Interviewer: How does a small helical protein grip a surface where exposed hydrophobic side chains lie among lysines and arginines? That is the problem at this site on cyclic pyranopterin monophosphate synthase from diatoms (Bacillariophyta).

The target sequence is: MVDVGNKQATRRIAKARSVVVFPPEVLSAFELTKKDMIGPKGPIFETAKLAGIMGAKRTSDLIPLCHPLPLDRVKIDIQLVGNNAIIECECRVTHKTGVEMEALTGASIAALTIYDMVKAVSHRVEIGKTALVSKSGGKSDFVQN

The starting minibinder is: PSAFERAVEQFVEKMGDVPPGNVGEAQRVFEDFVRRARALPDAPPEEVQQVAEEHQRELNKLL

The two are predicted to dock like this:
């Protein structure tokens, strides 16, 4: 017997990107390593990843019409490309709803954290484009007769 | 990388797997680590590493 009309939770993945643009005085004021910027308060990109991961998991506390989701994983990568920190937040859940807002929240909080950690050097830092990059799992329904 | 920097990397790695219901407690574990580490500004690296290891054990309970 098959459960017609019943939808199964699917694996849903969303990725969002945010760009933080640094003026030259910021890049010259911090120690650049292979994968981070190091300041007096510690590692800037790793601290931003931590904040973004926590923020993504707390999206329903911040966005009034979002409901809590049991996120399987949040991963944030940050790369310095030229004068830009490129933030990508990927959220994953097995559920009937997507995780686009969680991915956007994570990327946004990471961007704000970078801003906070460098603002003593310059107020010319810009949080640029923040946008959804991709999502998957949202349109495939399985229905049996 | 410094002992403090390595500890932050370890928190990031594990925070990705912390259930949403435990995020608040995990944040308190991290904040307490930072407070204790900053109370030791000239401490040798191994003392910062020991504080980090204590907090990693607490974080593991939240996974």
């Amino acid at each position: 017997m098959v459960d017609v009309g019943n939808k199964q939770a699917t694996r849903r993945i969303a990725k969002a990107r945010s760009v933080v643009v640094f003026p030259p005085e910021v890049l010259s004021a911090f120690e650049l390593t292979k994968k981070d910027m190091i300041g007096p308060k510690g590692p800037i990109f790793e601290t931003a990843k931590l904040a973004g991961i926590m923020g993504a998991k707390r999206t329903s506390d911040l966005i009034p019409l979002c409901h809590p989701l049991p996120l399987d994983r949040v991963k944030i990568d940050i790369q310095l490309v030229g004068n830009n920190a490129i933030i990508e937040c990927e959220c994953r859940v097995t559920h009937k709803t997507g995780v686009e807002m969680e991915a956007l929240t994570g990327a946004s909080i990471a961007a704000l954290t970078i801003y906070d950690m460098v603002k003593a050097v310059s107020h010319r830092v810009e949080i640029g484009k923040t946008a959804l990059v991709s999502k998957s799992g949202g349109k495939s329904d399985f229905v049996q007769n | 990388p410094s002992a403090f920097e390595r500890a932050v990397e370890q928190f990031v790695e594990k925070m990705g797997d912390v259930p949403p219901g435990n995020v608040g407690e995990a944040q308190r574990v991290f904040e307490d680590f930072v407070r204790r580490a900053r109370a030791l500004p000239d401490a040798p690296p191994e003392e910062v590493q020991q504080v980090a290891e204590e907090h990693q054990r607490e974080l593991n309970k939240l996974l």

Designer: Every structure and outcome here is predicted, and none rests on a binding measurement. The binder's first helix lies across target Pro43, Glu46 and Leu50, and its second reaches target Met54 and Arg58. Each step is compared with the baseline, the best design so far.

Interviewer: What does E5Q+D17E do in the first helix?

Designer: Binder Glu5 rests against target Ile38 and Pro43, and binder Asp17 forms a salt bridge with target Arg73. Predicted binding is essentially unchanged, so the baseline stays. Gln5 keeps the same neighbors, while Glu17 gives up the bridge and only grazes target Lys57, suggesting that bridge is dispensable.

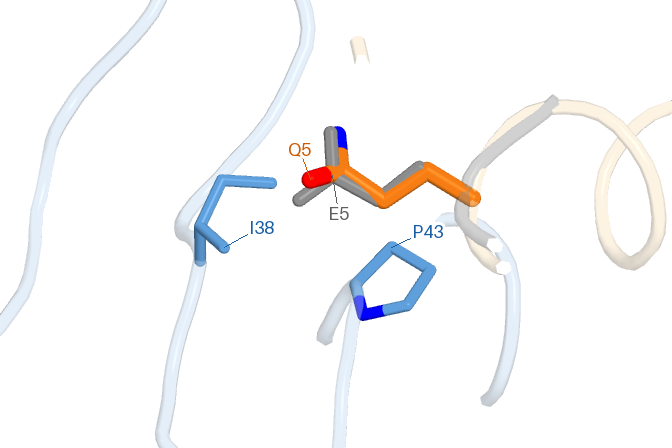
E5Q is shown with the old side chain in gray, the new one in orange, and target Ile38 and Pro43 in blue. These views use one predicted model apiece and draw its polar contacts as dashes; the discussion ignores those that don't recur across predictions.

Interviewer: And E5W+V12L?

Designer: Along with Glu5, this replaces binder Val12, which nestles among target Glu46, Lys49 and Leu50. The predicted loss is large, and the binder has no reliable placement. Added bulk may crowd the first helix off the surface, though either mutation could be responsible.

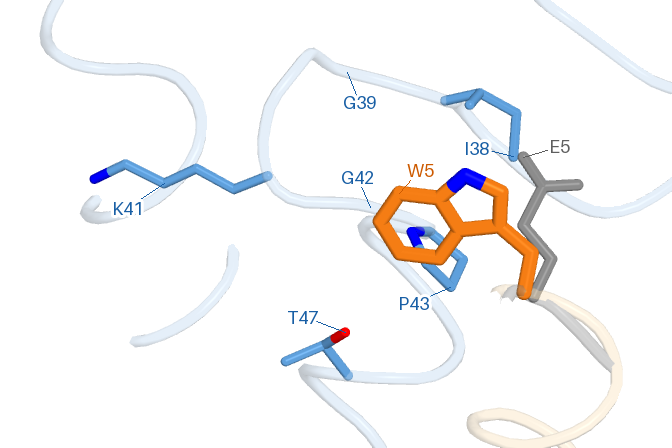
E5W is overlaid on the earlier design's pose, near target Ile38, Pro43 and Thr47.

Interviewer: What about V8A+F11M, on the same helix?

Designer: Binder Val8 sits against target Pro43 and Glu46, while binder Phe11 just brushes target Leu50. This variant is far less likely to bind, by the model. Its position is uncertain, so contacts cannot separate the two mutations.

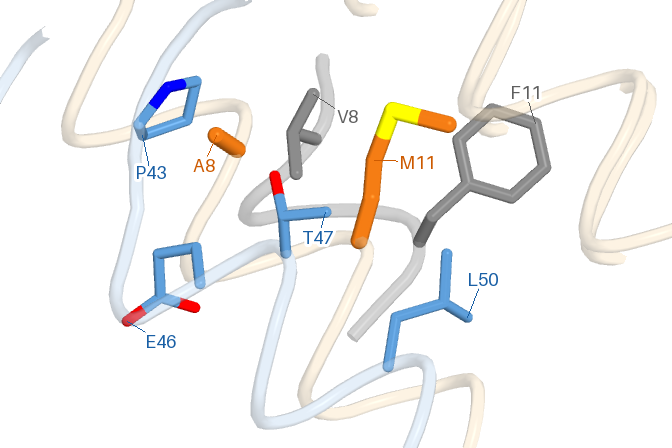
V8A+F11M appears with target Pro43, Glu46, Thr47 and Leu50.

Interviewer: How does G16E+F30Y fare?

Designer: Binder Gly16, near the first helix's end, hydrogen-bonds through its backbone to target Lys57. Phe30, in the binder's second helix, touches target Leu50. Predicted binding is greatly improved, and this becomes the baseline. Glu16 keeps that bond, forms salt bridges with target Arg73 and Lys75, and lies against target Val74 with a backbone-to-backbone hydrogen bond. Binder Glu9 also pairs with target Lys35, while Tyr30 keeps the old ring's contact. An acid meeting a basic strand plausibly helps, but this step does not isolate it.

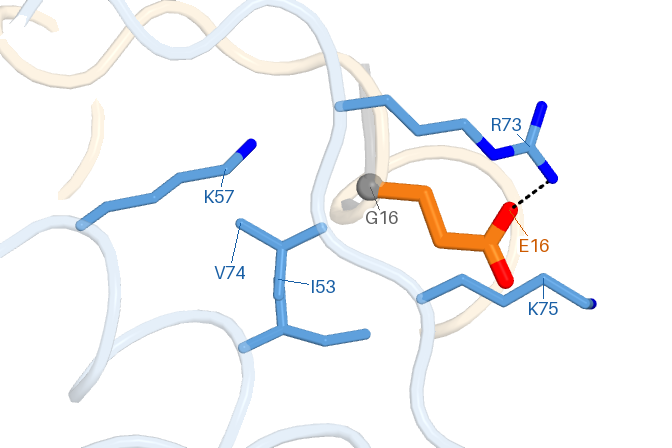
G16E is shown among target Lys57, Arg73, Val74 and Lys75.

Interviewer: What happens with V8A alone?

Designer: It trims the binder valine lying against target Pro43 and Glu46. Predicted binding is much weaker, and no dependable bound arrangement emerges. Valine's two methyl groups probably fill space that alanine leaves empty.

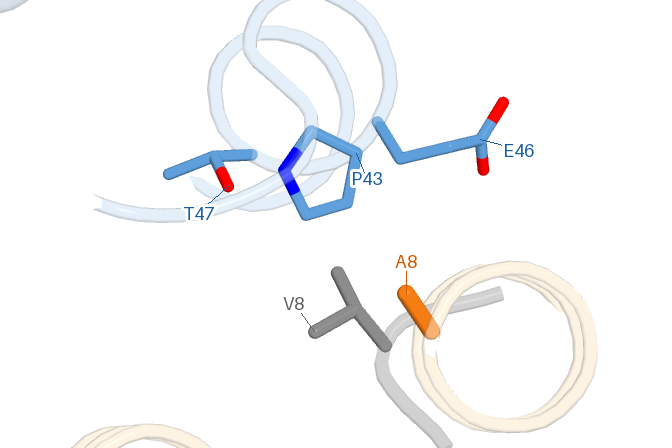
V8A is shown beside target Pro43, Glu46 and Thr47.

Interviewer: And F4L+V18E?

Designer: Binder Phe4 leans on target Pro43, and the backbone of Val18, in the binder's connecting loop, bonds to target Lys57. The pair is computed to be strongly unfavorable. Leu4 merely skims target Gly42, and Glu18 makes no lasting contact. Binder Glu16 loses its bond to target Lys57 and binder Glu9 its salt bridge, although binder Phe11 and Asp17 gain contacts. A disturbed loop could explain it, as could the missing ring.

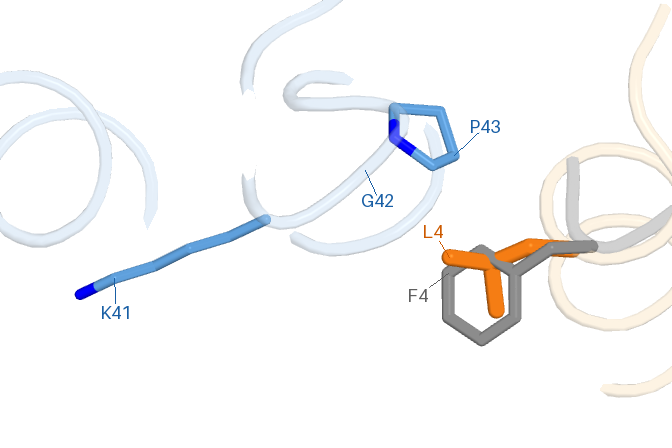
F4L appears near target Lys41, Gly42 and Pro43.

Interviewer: What does E5V bring?

Designer: It removes the binder acid beside target Ile38 and Pro43. There is a predicted gain, and the mutation is carried forward. Val5 touches only the proline; binder Asp17 regains its bridge to target Arg73, and binder Glu9 loses its own to target Lys35. Valine may suit the nonpolar proline ring, but these contacts do not clearly explain the gain.

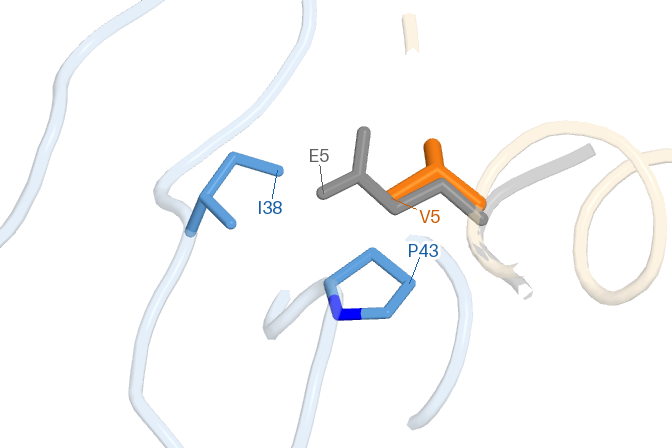
E5V is shown with target Ile38 and Pro43.

Interviewer: What about Q27M, in the second helix?

Designer: Binder Gln27 lies on target Met54 and hydrogen-bonds to target Arg58. Predicted binding is sharply reduced. Met27 touches target Leu50 and Met54 but loses the hydrogen bond, and binder Met15 slips off target Met54. The position seems to need its polar tip.

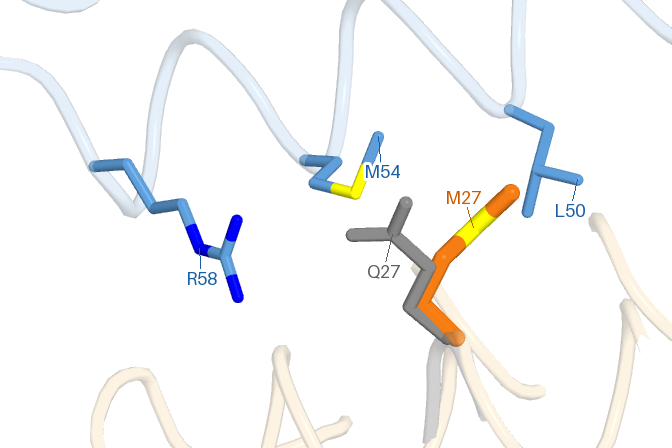
Q27M appears among target Leu50, Met54 and Arg58.

Interviewer: And A7G+G24D?

Designer: Binder Ala7 has no regular partner on the target, and Gly24, in the binder's second helix, only just reaches target Arg58. Predicted binding is stronger, so both mutations join the baseline. Asp24 forms a salt bridge with that arginine, while Gly7 remains out of contact. Binder Pro20 settles onto target Leu71, and binder Phe4 eases off target Pro43. The charge pair is the likelier cause, though neither mutation is tested alone.

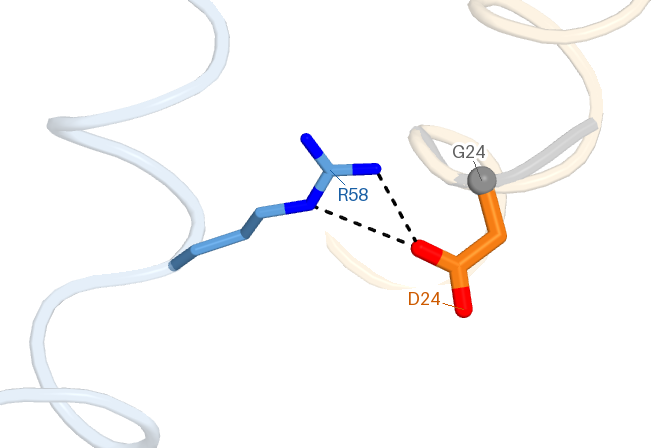
G24D is shown beside target Arg58.

Interviewer: How does V8A behave on this baseline?

Designer: Binder Val8 still meets target Pro43 and Glu46. Shortening it is computed to be unfavorable. The binder stays placed, but Ala8 scarcely reaches either residue, which supports the idea of a packing gap. Binder Phe4 returns to target Pro43, and binder Pro20 leaves target Leu71.

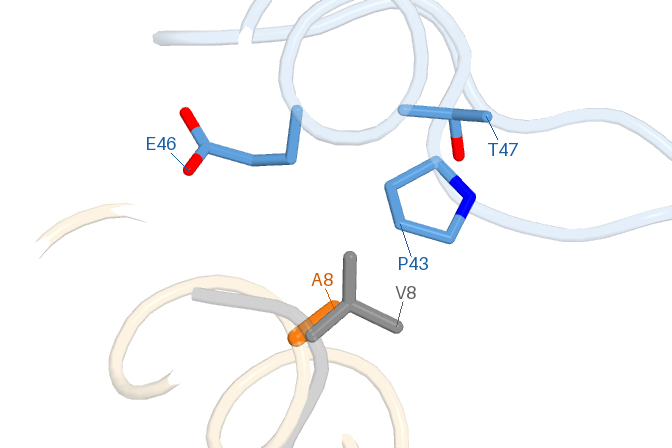
V8A appears with target Pro43, Glu46 and Thr47.

Interviewer: And P1E+V8A?

Designer: This adds a change at binder Pro1, which has no stable target contact. The result is a large predicted loss. Glu1 grazes target Ile38, and the other shifts match V8A alone. P1E appears to deepen the loss here, for reasons the contacts leave unclear.

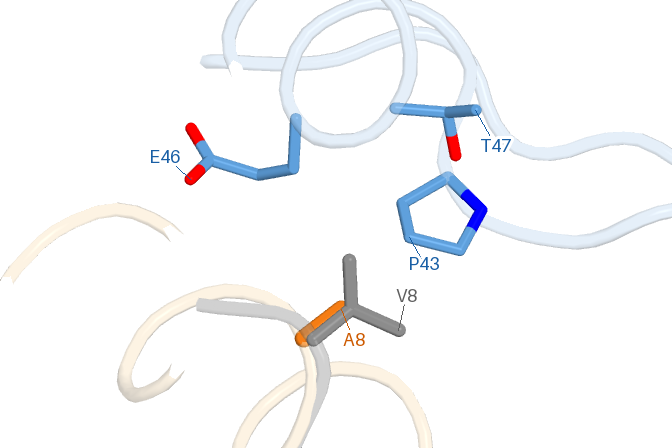
V8A, from P1E+V8A, is shown near target Pro43, Glu46 and Thr47.

Interviewer: What comes of F4L+V23L?

Designer: Binder Phe4 now only skims the target loop from Lys41 to Pro43, while Val23, in the binder's second helix, fits among target Met54, Lys57 and Arg58. Predicted binding is reduced. Leu4 brushes target Gly42, Leu23 misses the methionine, and binder Glu16 loses its backbone bond to target Val74 and some packing along that strand. Leucine's length at position 23 may nudge the binder aside, though F4L could contribute.

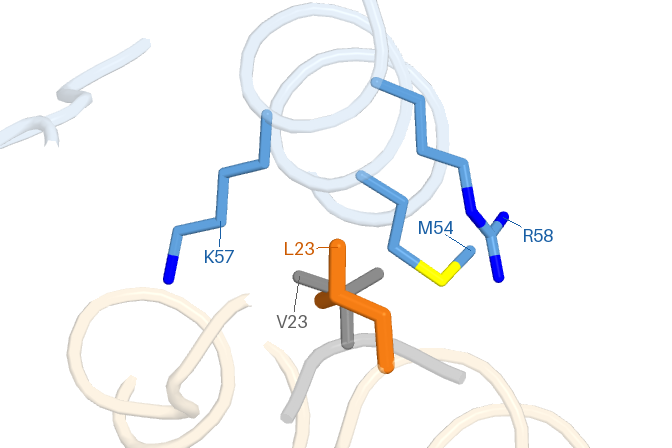
V23L is shown among target Met54, Lys57 and Arg58.

Interviewer: What if V5E restores the original glutamate?

Designer: Binder Val5 touches target Pro43. With the reversal, predicted binding is about the same, and the baseline keeps valine. Glu5 reaches target Ile38 and Pro43, and binder Phe4 regains that proline. Valine's earlier advantage apparently depends on the surrounding sequence.

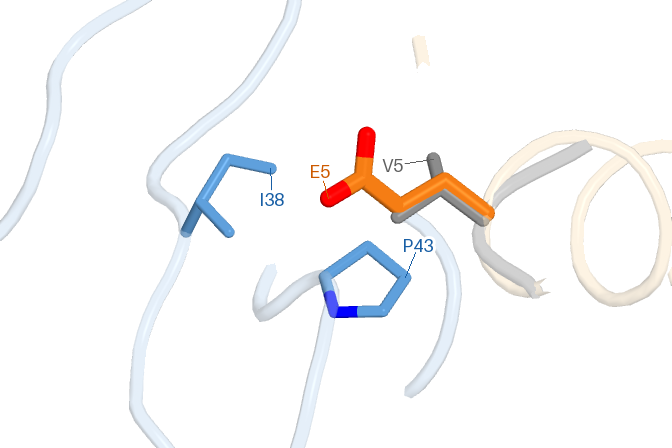
V5E appears beside target Ile38 and Pro43.

Interviewer: And the reversal E16G?

Designer: Binder Glu16 bridges to target Arg73 and Lys75, with backbone bonds to target Lys57 and Val74. By the model, the glycine variant is less likely to bind. Both backbone bonds survive, but the side chain's bridges and packing vanish, and binder Pro20 and Val23 lose contact with target Leu71 and Arg58, respectively. This suggests that the glutamate side chain itself contributes.

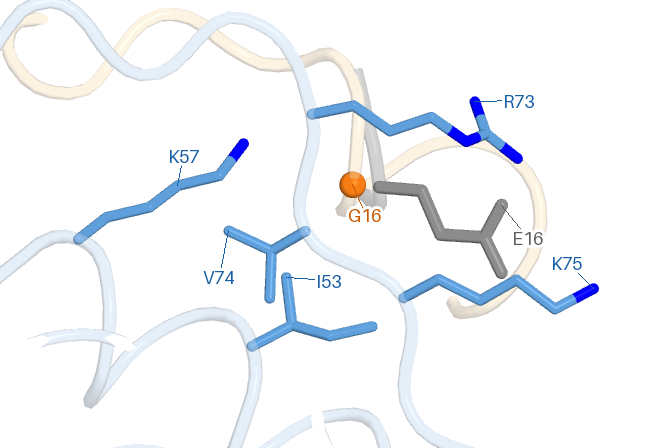
E16G is shown with target Lys57, Arg73, Val74 and Lys75.

Interviewer: What does P1E+E9A do?

Designer: Binder Pro1 has no steady partner, and Glu9, in the binder's first helix, lies against target Glu46. Predicted binding is effectively unchanged, so neither mutation is kept. Glu1 stays unengaged and Ala9 preserves the contact, though binder Pro20 leaves target Leu71. Position 9 may not need its charge.

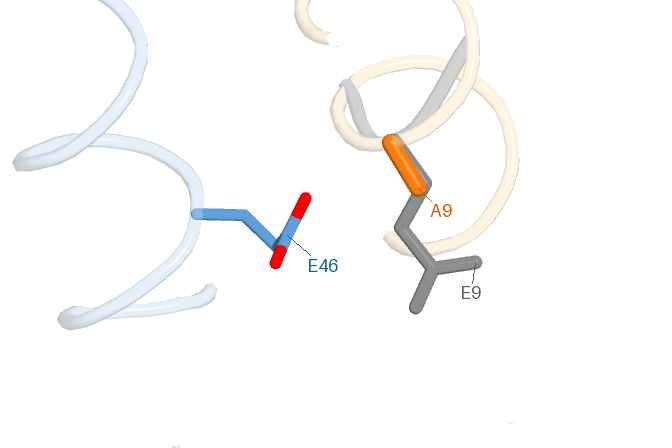
E9A appears next to target Glu46.

Interviewer: And P1E+V23L?

Designer: This changes the binder's unengaged Pro1 and the valine seated among target Met54, Lys57 and Arg58. Predicted binding is far weaker. Leu23 keeps those neighbors and Glu1 brushes target Lys35. Binder Arg38 gains packing against target Lys41, but binder Pro20 leaves target Lys57 and Leu71, and binder Glu16 fits less closely against target Arg73. Both Leu23 variants loosen contacts at position 16, hinting at displacement, although neither isolates the leucine.

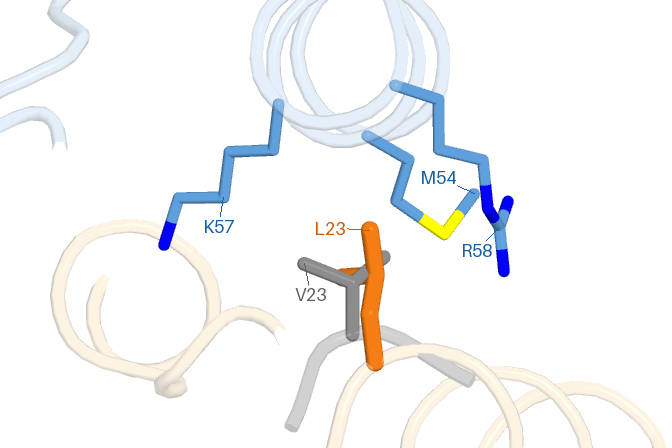
V23L, from P1E+V23L, is shown with target Met54, Lys57 and Arg58.

Interviewer: Which design is best overall?

Designer: The one carrying E5V+A7G+G16E+G24D+F30Y. Its predicted binding is much stronger than the starting design's, and its interface is modelled with confidence.

Its sequence is: PSAFVRGVEQFVEKMEDVPPGNVDEAQRVYEDFVRRARALPDAPPEEVQQVAEEHQRELNKLL

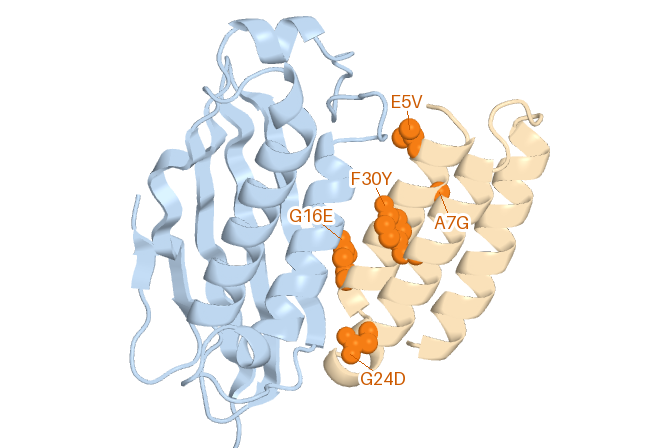
The whole final complex shows the target in pale blue and the binder in pale orange, with side chains that differ from the start as orange spheres.

Interviewer: So what does this target want from a binder?

Designer: The predictions favor a closely fitted nonpolar center with acids at its basic edge. Binder Val8 covers target Pro43 and Glu46, while binder Val12, Met15, Val23 and an aromatic residue at 30 cover the target helix around Leu50 and Met54. At the edge, they favor binder Glu16 facing target Arg73 and Lys75, and binder Gln27, probably helped by Asp24, engaging target Arg58. The binder's backbone at positions 15, 16 and 18 holds target Lys57.

Binder positions 5, 9 and 17 appear to allow some variation. The predictions argue against shrinking binder Val8, removing the Glu16 side chain, or trading the Gln27 amide for methionine. On the less certain evidence of paired mutations, they also discourage leucine at binder positions 4, 12 and 23, tryptophan at 5, and glutamate at 18.